# Fitting an antibody to a mixed polar and nonpolar surface

A surface that mixes hydrophobic side chains, carboxylates and exposed backbone is awkward to bind. A partner must cover the greasy patches while making up for the water it strips from neighbouring polar groups. This site, on a DUF484 family protein from Psychromonas, poses that problem across strands, loops and adjoining helices.

Target sequence: MKQNIETLLTLVAEANDGFTQTHLNLSTVVGLLEKNLQGSNAVTVDNLQKEKRLMFIILNAHPDMVGIGVGKTGTDDFDFIAQYPLLALSAKLILTLMTEHLLN

Starting antibody Fv: VH: EVKLVESGPELKKPGETVKISCKASGFTYDDADMNWVKQAPGKGLKWMGWILLDYGVPTYADDFKGRFAFSLETSASTAYLQINNLKNEDTATYFCARDGKNSVSFGYWGQGTTLTVSS VL: DIVMTQAPATLSVTPGDRVSLSCRASQSIYRNVYWYQQKSHESPRLLLKYVSTLESGIPSRFSGSGSGSDFTLTINSVEPEDVGMYYCQNVFFIVYTFGGGTKLEIK

The two are predicted to dock like this:
Amino acid sequence: MKQNIETLLTLVAEANDGFTQTHLNLSTVVGLLEKNLQGSNAVTVDNLQKEKRLMFIILNAHPDMVGIGVGKTGTDDFDFIAQYPLLALSAKLILTLMTEHLLN
Amino acid sequence: EVKLVESGPELKKPGETVKISCKASGFTYDDADMNWVKQAPGKGLKWMGWILLDYGVPTYADDFKGRFAFSLETSASTAYLQINNLKNEDTATYFCARDGKNSVSFGYWGQGTTLTVSS
Amino acid sequence: DIVMTQAPATLSVTPGDRVSLSCRASQSIYRNVYWYQQKSHESPRLLLKYVSTLESGIPSRFSGSGSGSDFTLTINSVEPEDVGMYYCQNVFFIVYTFGGGTKLEIK
């Protein structure tokens, strides 16, 4: 469980490195939210210029699944848009999600 | 044209097994899930669970853990609902539902498969 | 699992009435609620996403409001073709439970 969130954070950080190298030094911030709603942990990526947030959410009750949320930086509200098995996530998939949801 | 087409009506006896199919056509995105929804005669919609279309990983609602199995035949663009050890309470219409792009909305529904379980 | 509770069970109205259908979640789901319509002998149809976002092709007389755990579907001026069942659905995290439904009928 703690190991799963650390694995997710590593993947998101790797994807963020690729994202920032291709997008002219956009100000993105990777963060960790612990003790989130419903006993969950989340890794966040915020595009500070666009005020957009991408969330990767692991519920304690479903530790092998990652939920994907999109929202606005600095708010608690988000749209839950997808889920994947943790084992199916890669830095490449995460970079694809960042490109789709953080650039507009 | 985007649509979901389910298999035809089923009449079964208690203890038997049924396998309902849901064939998708016209979809260009595979990052969605396929959801199954039960509606007993005269009753409301009851979400049964989903299966990820690109990974084949199912999730079941609590009331549908056990006798129910979701599966995929990706080469045929078809999802399946199998119900084992049928009971009279399984008499219902079963819908498949999914979205065309994101994985959480039920924008497209099958026409429903009516299952009758009687002795 | 999150429980969605709808009220009233049945709502009898006159065409032209403004009506409101209630949906309550057993815990906060922020804005992660959808609304569906099901007419007799038909498959359900998606009306609203994320509280208030109208699905393409849905008439503007349908609107939604609420946040957290209390949500409302409003039909500004009911038309005879609006008769049927209305369901709210939780779309927050992995489990997507439906409410029990509200039947809308014409007096």

Numbering runs sequentially along each chain, with no antibody scheme. Antibody residues are labelled heavy or light, and the others belong to the target. All structures and binding effects here are computed, not measured, and may be mistaken.

Initially, the light chain covers the hydrophobic Leu37, Ile57, Leu59, Phe78 and Phe80 and pairs with the acidic Asp77 and Asp79. The heavy chain meets Met65 and the stretch from Phe80 to Ala88. Each mutant is compared with the parent sequence, meaning the best design up to that point.

## 1. Light R31A, F92Y and F93W

Introducing light R31A, F92Y and F93W is predicted to lower binding sharply. In the parent, light Arg31 forms salt bridges with Asp77 and Asp79, light Phe92 rests on Leu37, Gln38 and Phe78, and light Phe93 covers Ile57, Leu59 and Phe80. The mutant has no reliable pose. Lost charge pairing or crowding by larger rings could each be responsible.

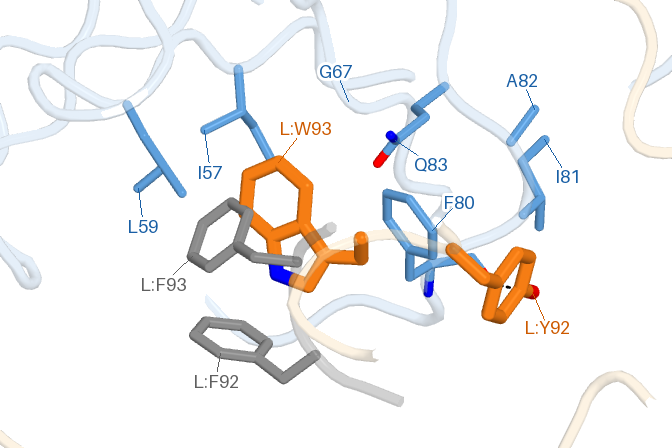
Light F93W and F92Y near Ile57, Leu59 and Phe80, with old side chains gray, new ones orange and target residues blue. Each close-up shows one of several predicted models, with close polar atoms joined by dashes; the text counts only contacts that most of the models share.

## 2. Light F93L

Light F93L probably lowers affinity for the target. Leucine keeps the hydrophobic character of the ring that lies against Ile57, Leu59 and Phe80, but changes its size and shape. It may fit poorly among these particular neighbours, though without a dependable pose the contacts cannot say.

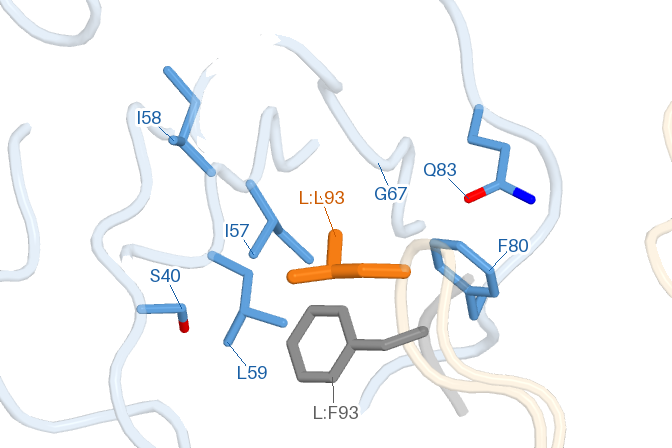
Light F93L with Ile57, Leu59 and Phe80.

## 3. Light S28L and I94T

Applied together, light S28L and I94T are predicted to be detrimental to binding. Light Ser28 only grazes Leu37 and Gln38, whereas light Ile94 packs against His62 and Met65. Threonine offers less nonpolar surface there, a plausible cost, but the mutant's placement is uncertain and the replacements cannot be separated.

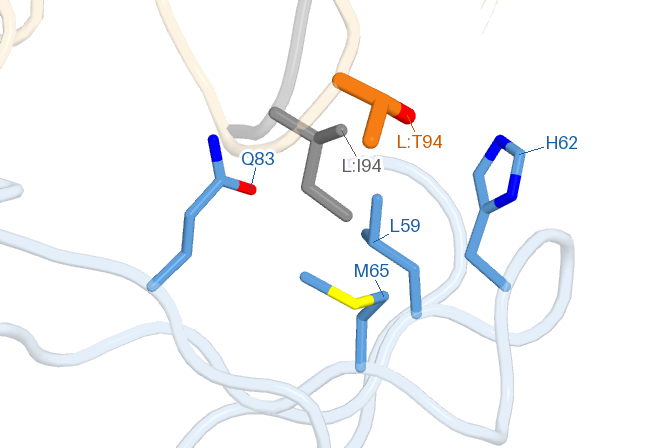
Light I94T with Leu59, His62 and Met65.

## 4. Light I94N

Relative to the parent sequence, light I94N greatly weakens the modelled association. An amide replaces the hydrocarbon beside His62 and Met65, and no convincing pose emerges. This replacement stands alone, so it suggests that the position needs nonpolar bulk: asparagine is costly to desolvate unless it finds hydrogen-bond partners.

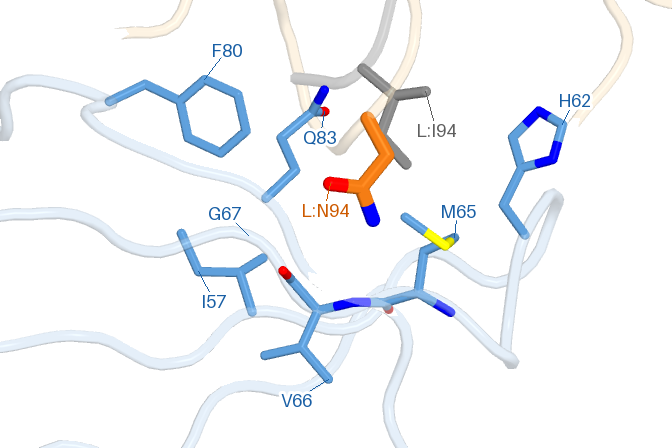
Light I94N with His62, Met65 and Phe80.

## 5. Heavy L52M and light Y30L

With heavy L52M and light Y30L, predicted affinity is similar to the parent's. Heavy Met52 keeps Pro85 and adds Tyr84, while heavy Tyr55 loses its packing on both. Light Leu30 retains Asp77 and Phe78 but gives up Leu37 and Asp76. Gains and losses may offset each other, and the parent is kept.

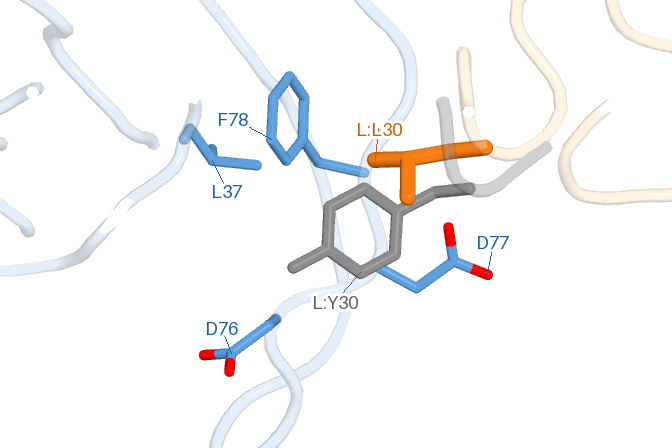
Light Y30L with Leu37, Asp76, Asp77 and Phe78.

## 6. Light Y30N, V95I and Y96S

The mutant with light Y30N, V95I and Y96S is probably a much worse binder. Light Tyr30 covers Leu37 and Asp76 through Phe78, light Tyr96 packs on Phe80 and hydrogen-bonds to Gln83, and light Val95 has no lasting contact. Removing both rings may strip too much surface, but the mutant cannot be placed reliably and no single replacement can be blamed.

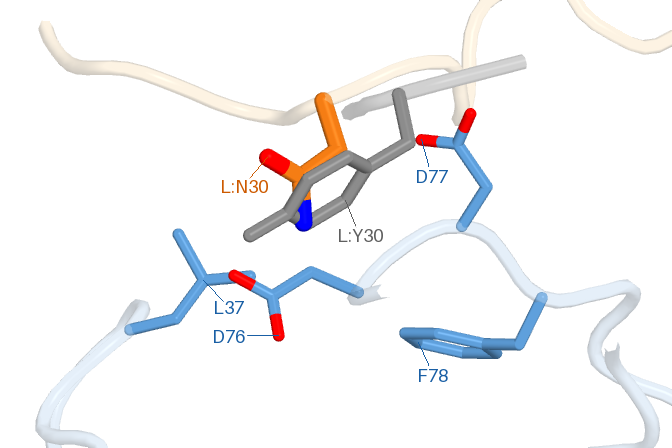
Light Y30N with Leu37, Asp76, Asp77 and Phe78.

## 7. Heavy V104S and light V91Y

Introducing heavy V104S and light V91Y is expected to lower binding severely. Heavy Val104 packs against Phe80 and Ile81, and light Val91 just brushes Phe80. Serine would leave that hydrophobic patch poorly covered, while tyrosine needs more room. With no trustworthy pose, their shares of the loss are unknown.

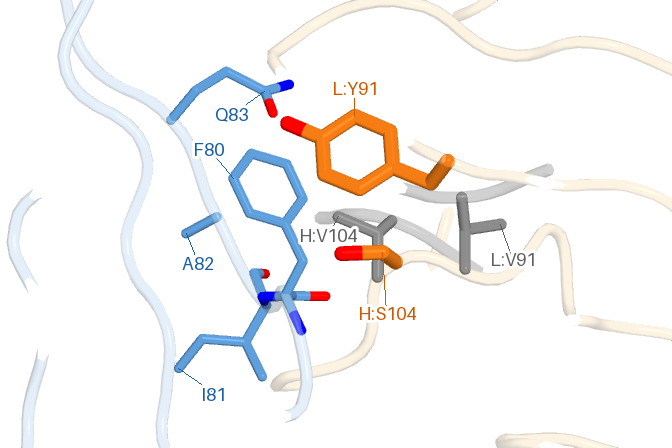
Heavy V104S and light V91Y, laid onto the parent's pose, with Phe80, Ile81 and Gln83.

## 8. Heavy D33Q

Heavy D33Q probably boosts affinity for the target. Like the aspartate, heavy Gln33 hydrogen-bonds to Gln83, and it also packs against it. A neutral side chain is presumably cheaper to bury than a carboxylate. The gain comes even though light Tyr30 loses Asp76 and light Arg31 loses its salt bridge to Asp77. This mutant becomes the parent sequence.

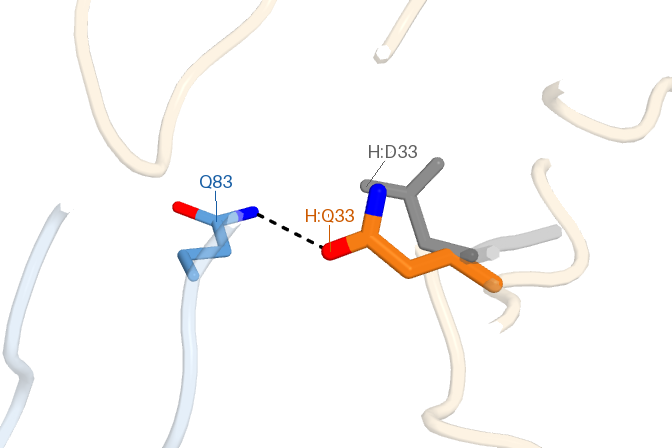
Heavy D33Q with Gln83.

## 9. Light F93L and Y96S

Applied to this parent, light F93L and Y96S are predicted to be beneficial, and both are carried forward. Light Phe93 packs only on Leu59 here, whereas leucine reaches Leu37, Ile57, Leu59 and Phe78. Light Ser96 has no stable contact, and both light 96 and heavy Gln33 lose their hydrogen bonds to Gln83. Heavy Trp50 trades Met65 for Phe80, and heavy Leu52 gains Gln83.

Both replacements appeared earlier in mutants that fared worse. Removing the tyrosine may let the loop settle so that leucine fits, although heavy 33 has also changed since then.

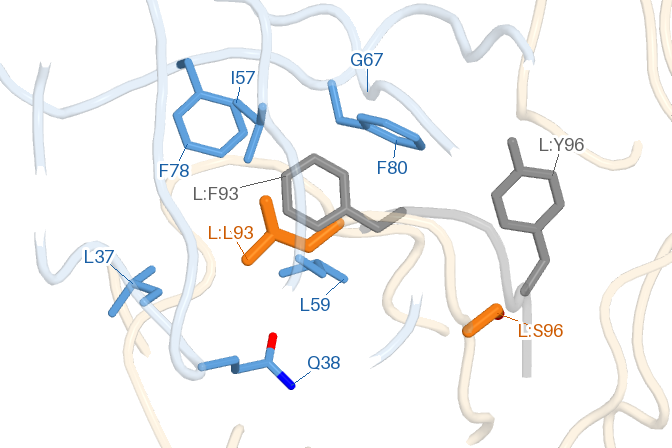
Light F93L and Y96S with Leu37, Ile57, Leu59, Phe78 and Phe80.

## 10. Heavy Q33L, light Q27R and Y50T

Relative to the parent, heavy Q33L with light Q27R and Y50T greatly weakens the computed association. Light Thr50 still touches Asp79 but lacks the tyrosine's hydrogen bond to the Phe80 backbone, probably being too short. Heavy Leu33 packs on Gln83, while heavy Trp50 and Leu52 lose it, and light Arg27 has no steady partner. The missing hydrogen bond is a likely cost, though it is not isolated.

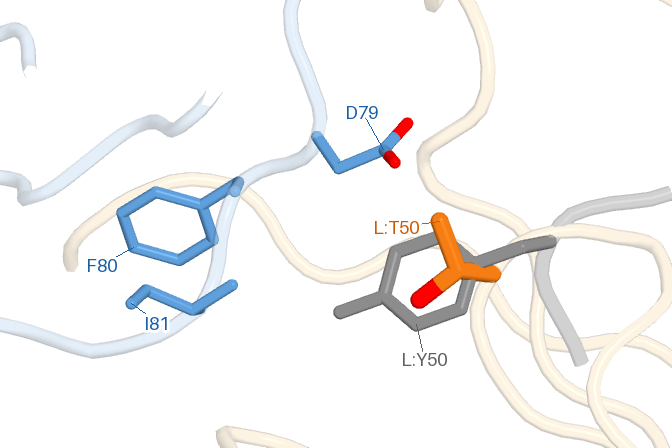
Light Y50T with Asp79, Phe80 and Ile81.

## 11. Heavy D31N, Q33A and light V91Y

With heavy D31N, Q33A and light V91Y, predicted affinity is higher, and all three enter the parent sequence. Heavy Asn31 gains packing on Tyr84, and heavy Ala33 skims Gln83 as the glutamine now does. Light Tyr91 packs on Phe80, as the valine does, and light Leu93 joins it, while heavy Trp50 returns from Phe80 to Met65.

Credit cannot be divided. Light V91Y also appeared in mutant 7, but here heavy Val104 is intact and the smaller light Ser96 may leave room for the ring.

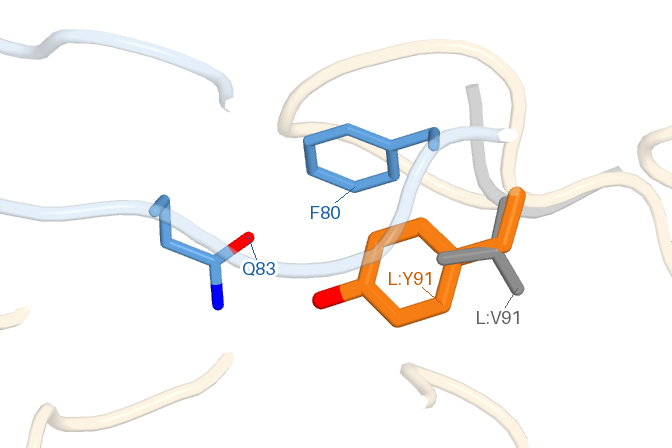
Light V91Y with Phe80 and Gln83.

## 12. Heavy N102F

The heavy N102F mutant is probably a worse binder. Heavy Asn102 packs against His101 and hydrogen-bonds to it. Phenylalanine spreads over Ile81, Leu97, Glu100 and His101 but cannot make that bond, and heavy Tyr55 loses Tyr84. Broader contact apparently does not pay for covering polar groups without a partner.

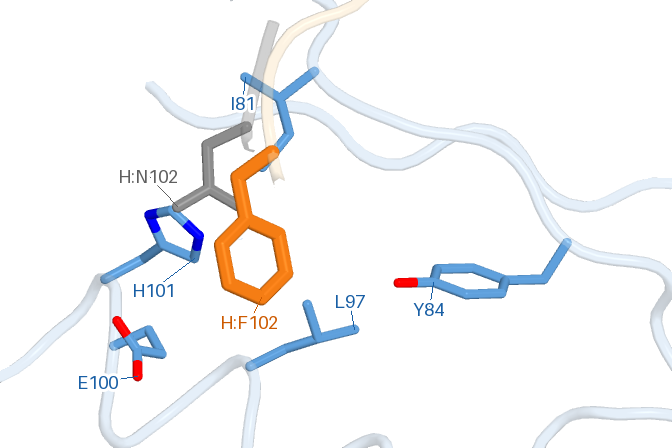
Heavy N102F with Ile81, Leu97, Glu100 and His101.

## 13. Heavy Y55F, V104R and light N32L

Introducing heavy Y55F, V104R and light N32L is predicted to lower binding drastically. No reliable pose is found, and each replacement is suspect. Heavy 55 loses its hydroxyl beside Tyr84, Pro85 and Ala88, and heavy 104 brings a charge to Phe80 and Ile81. Light Leu32 cannot reproduce the asparagine's hydrogen bonds to the backbone of Phe78 and Phe80.

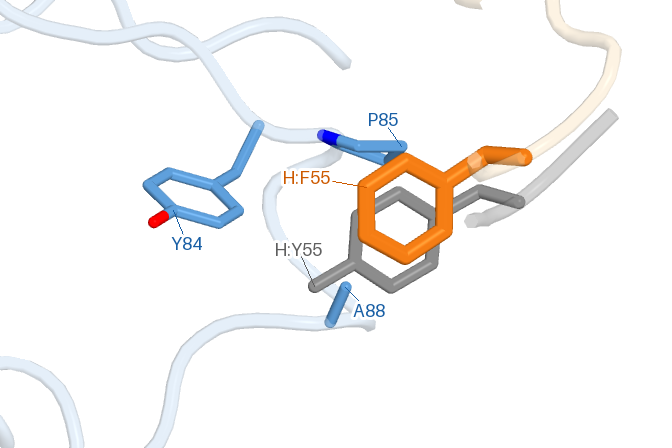
Heavy Y55F with Tyr84, Pro85 and Ala88.

## 14. Light I94V

Light I94V probably lowers affinity for the target. In this parent, light Ile94 packs on Leu59, His62 and Phe80, and valine keeps only His62. New hydrogen bonds appear, including one from its backbone to Gln83, but evidently do not compensate. As with the polar replacements here, lost hydrophobic reach is the likely cause.

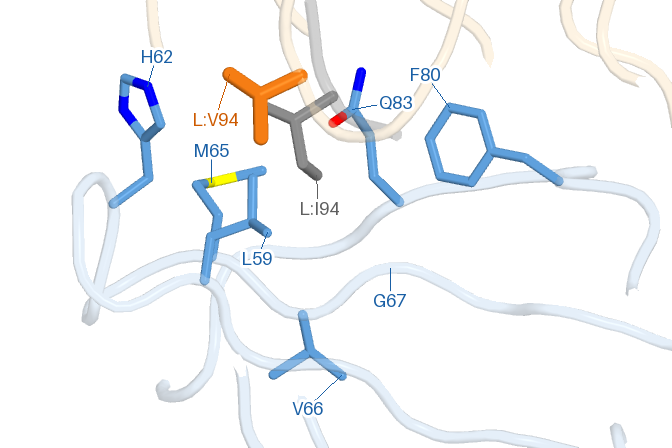
Light I94V with Leu59, His62, Phe80 and Gln83.

## 15. Heavy Y55E

Applied to this binder, heavy Y55E is predicted to be highly detrimental. The tyrosine lies across Tyr84, Pro85 and Ala88, a largely nonpolar surface suited to a flat ring. Glutamate presumably covers it poorly and finds no countercharge there, and the mutant has no well-defined pose.

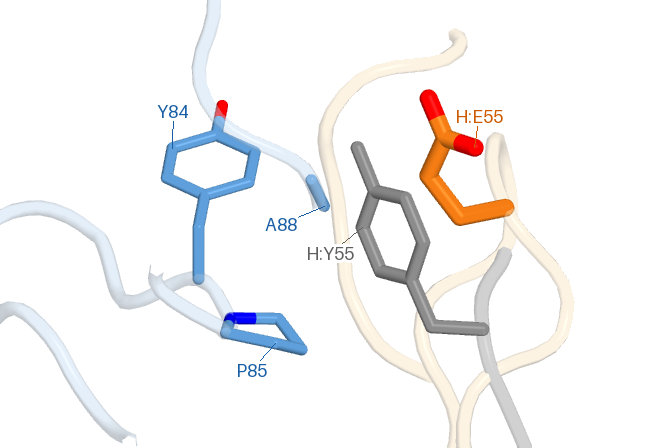
Heavy Y55E with Tyr84, Pro85 and Ala88.

## 16. Heavy V104P and light V95I

Relative to the parent sequence, heavy V104P with light V95I weakens the modelled association. Heavy Pro104 still packs on Phe80 and Ile81, and light Ile95 makes fuller contact with His62, but light Ile94 loses Phe80. The contacts explain little. Proline may constrain the loop next to heavy Ser103, whose backbone hydrogen-bonds to that of Ile81.

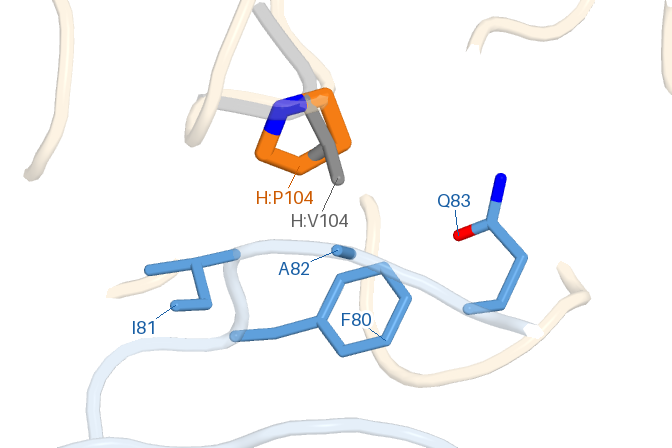
Heavy V104P with Phe80 and Ile81.

## 17. Heavy L53V, N102F and light I94V

With heavy L53V, N102F and light I94V, predicted affinity is lower. Heavy 53 makes no sustained contact in either form. Heavy Phe102 again forfeits the hydrogen bond to His101, and light Val94 again loses Leu59 and Phe80. Each of those two was unfavourable alone, and combining them brings no rescue.

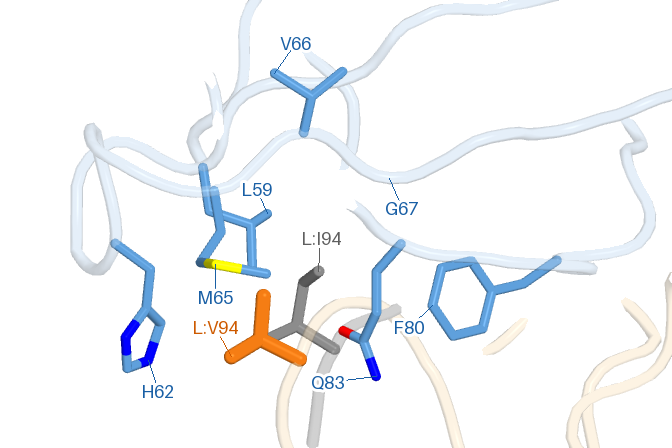
Light I94V with Leu59, His62 and Phe80.

## 18. Heavy W50L, T59H and light Y30H

The mutant with heavy W50L, T59H and light Y30H is probably a worse binder. Heavy Leu50 loses the tryptophan's hold on Met65 and hardly reaches Gln83, though heavy His59 picks up Met65. Light His30 gains Leu37 and a hydrogen bond to Asp77 but leaves Phe78. Light Asn32 loses its hydrogen bonds to the target backbone, and light Tyr91 slips off Phe80. These losses may outweigh the new contacts.

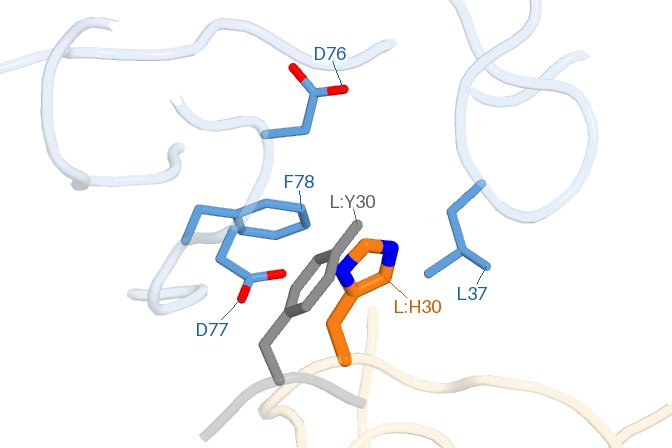
Light Y30H with Leu37, Asp77 and Phe78.

## What this target asks of a binder

The best design is mutant 11, predicted to bind far better than the start and with a confidently modelled interface. It carries heavy D31N and D33A and light V91Y, F93L and Y96S.

Final sequence: VH: EVKLVESGPELKKPGETVKISCKASGFTYDNAAMNWVKQAPGKGLKWMGWILLDYGVPTYADDFKGRFAFSLETSASTAYLQINNLKNEDTATYFCARDGKNSVSFGYWGQGTTLTVSS VL: DIVMTQAPATLSVTPGDRVSLSCRASQSIYRNVYWYQQKSHESPRLLLKYVSTLESGIPSRFSGSGSGSDFTLTINSVEPEDVGMYYCQNYFLIVSTFGGGTKLEIK

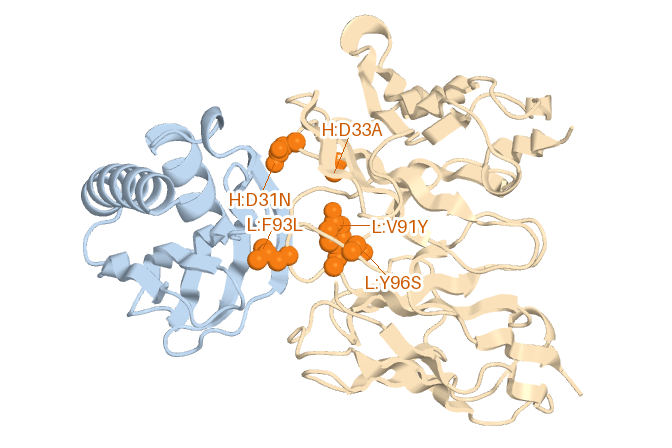
The final complex, with the target pale blue, the antibody pale orange and side chains that differ from the start as orange spheres.

The predictions favor hydrophobic cover centred on Phe80, supplied by light Tyr91, Leu93 and Ile94 and heavy Val104. Isoleucine outperforms valine and asparagine at light 94. Light Leu93 and Tyr91 are favored only in designs with the small light Ser96, so these positions are best chosen together. Further out, heavy Tyr55 covers Tyr84, Pro85 and Ala88, heavy Trp50 and Leu52 cover Met65 and Gln83, and light Tyr30 and Phe92 cover Phe78.

Polar groups appear most useful where they have a specific partner. Light Asn32, light Tyr50 and the heavy Ser103 backbone satisfy the target's backbone from Phe78 to Ile81, and heavy Asn102 bonds to His101. Light Arg31 pairs with Asp79, and heavy Lys101 with Glu100. Of these, only heavy Asn102 is tested alone.

The predictions favor a neutral residue over aspartate at heavy 33. They argue against glutamate at heavy 55, a shorter or polar side chain at light 94 and, less directly, a polar one at heavy 104. They also warn against trading a well-placed hydrogen bond for mere bulk.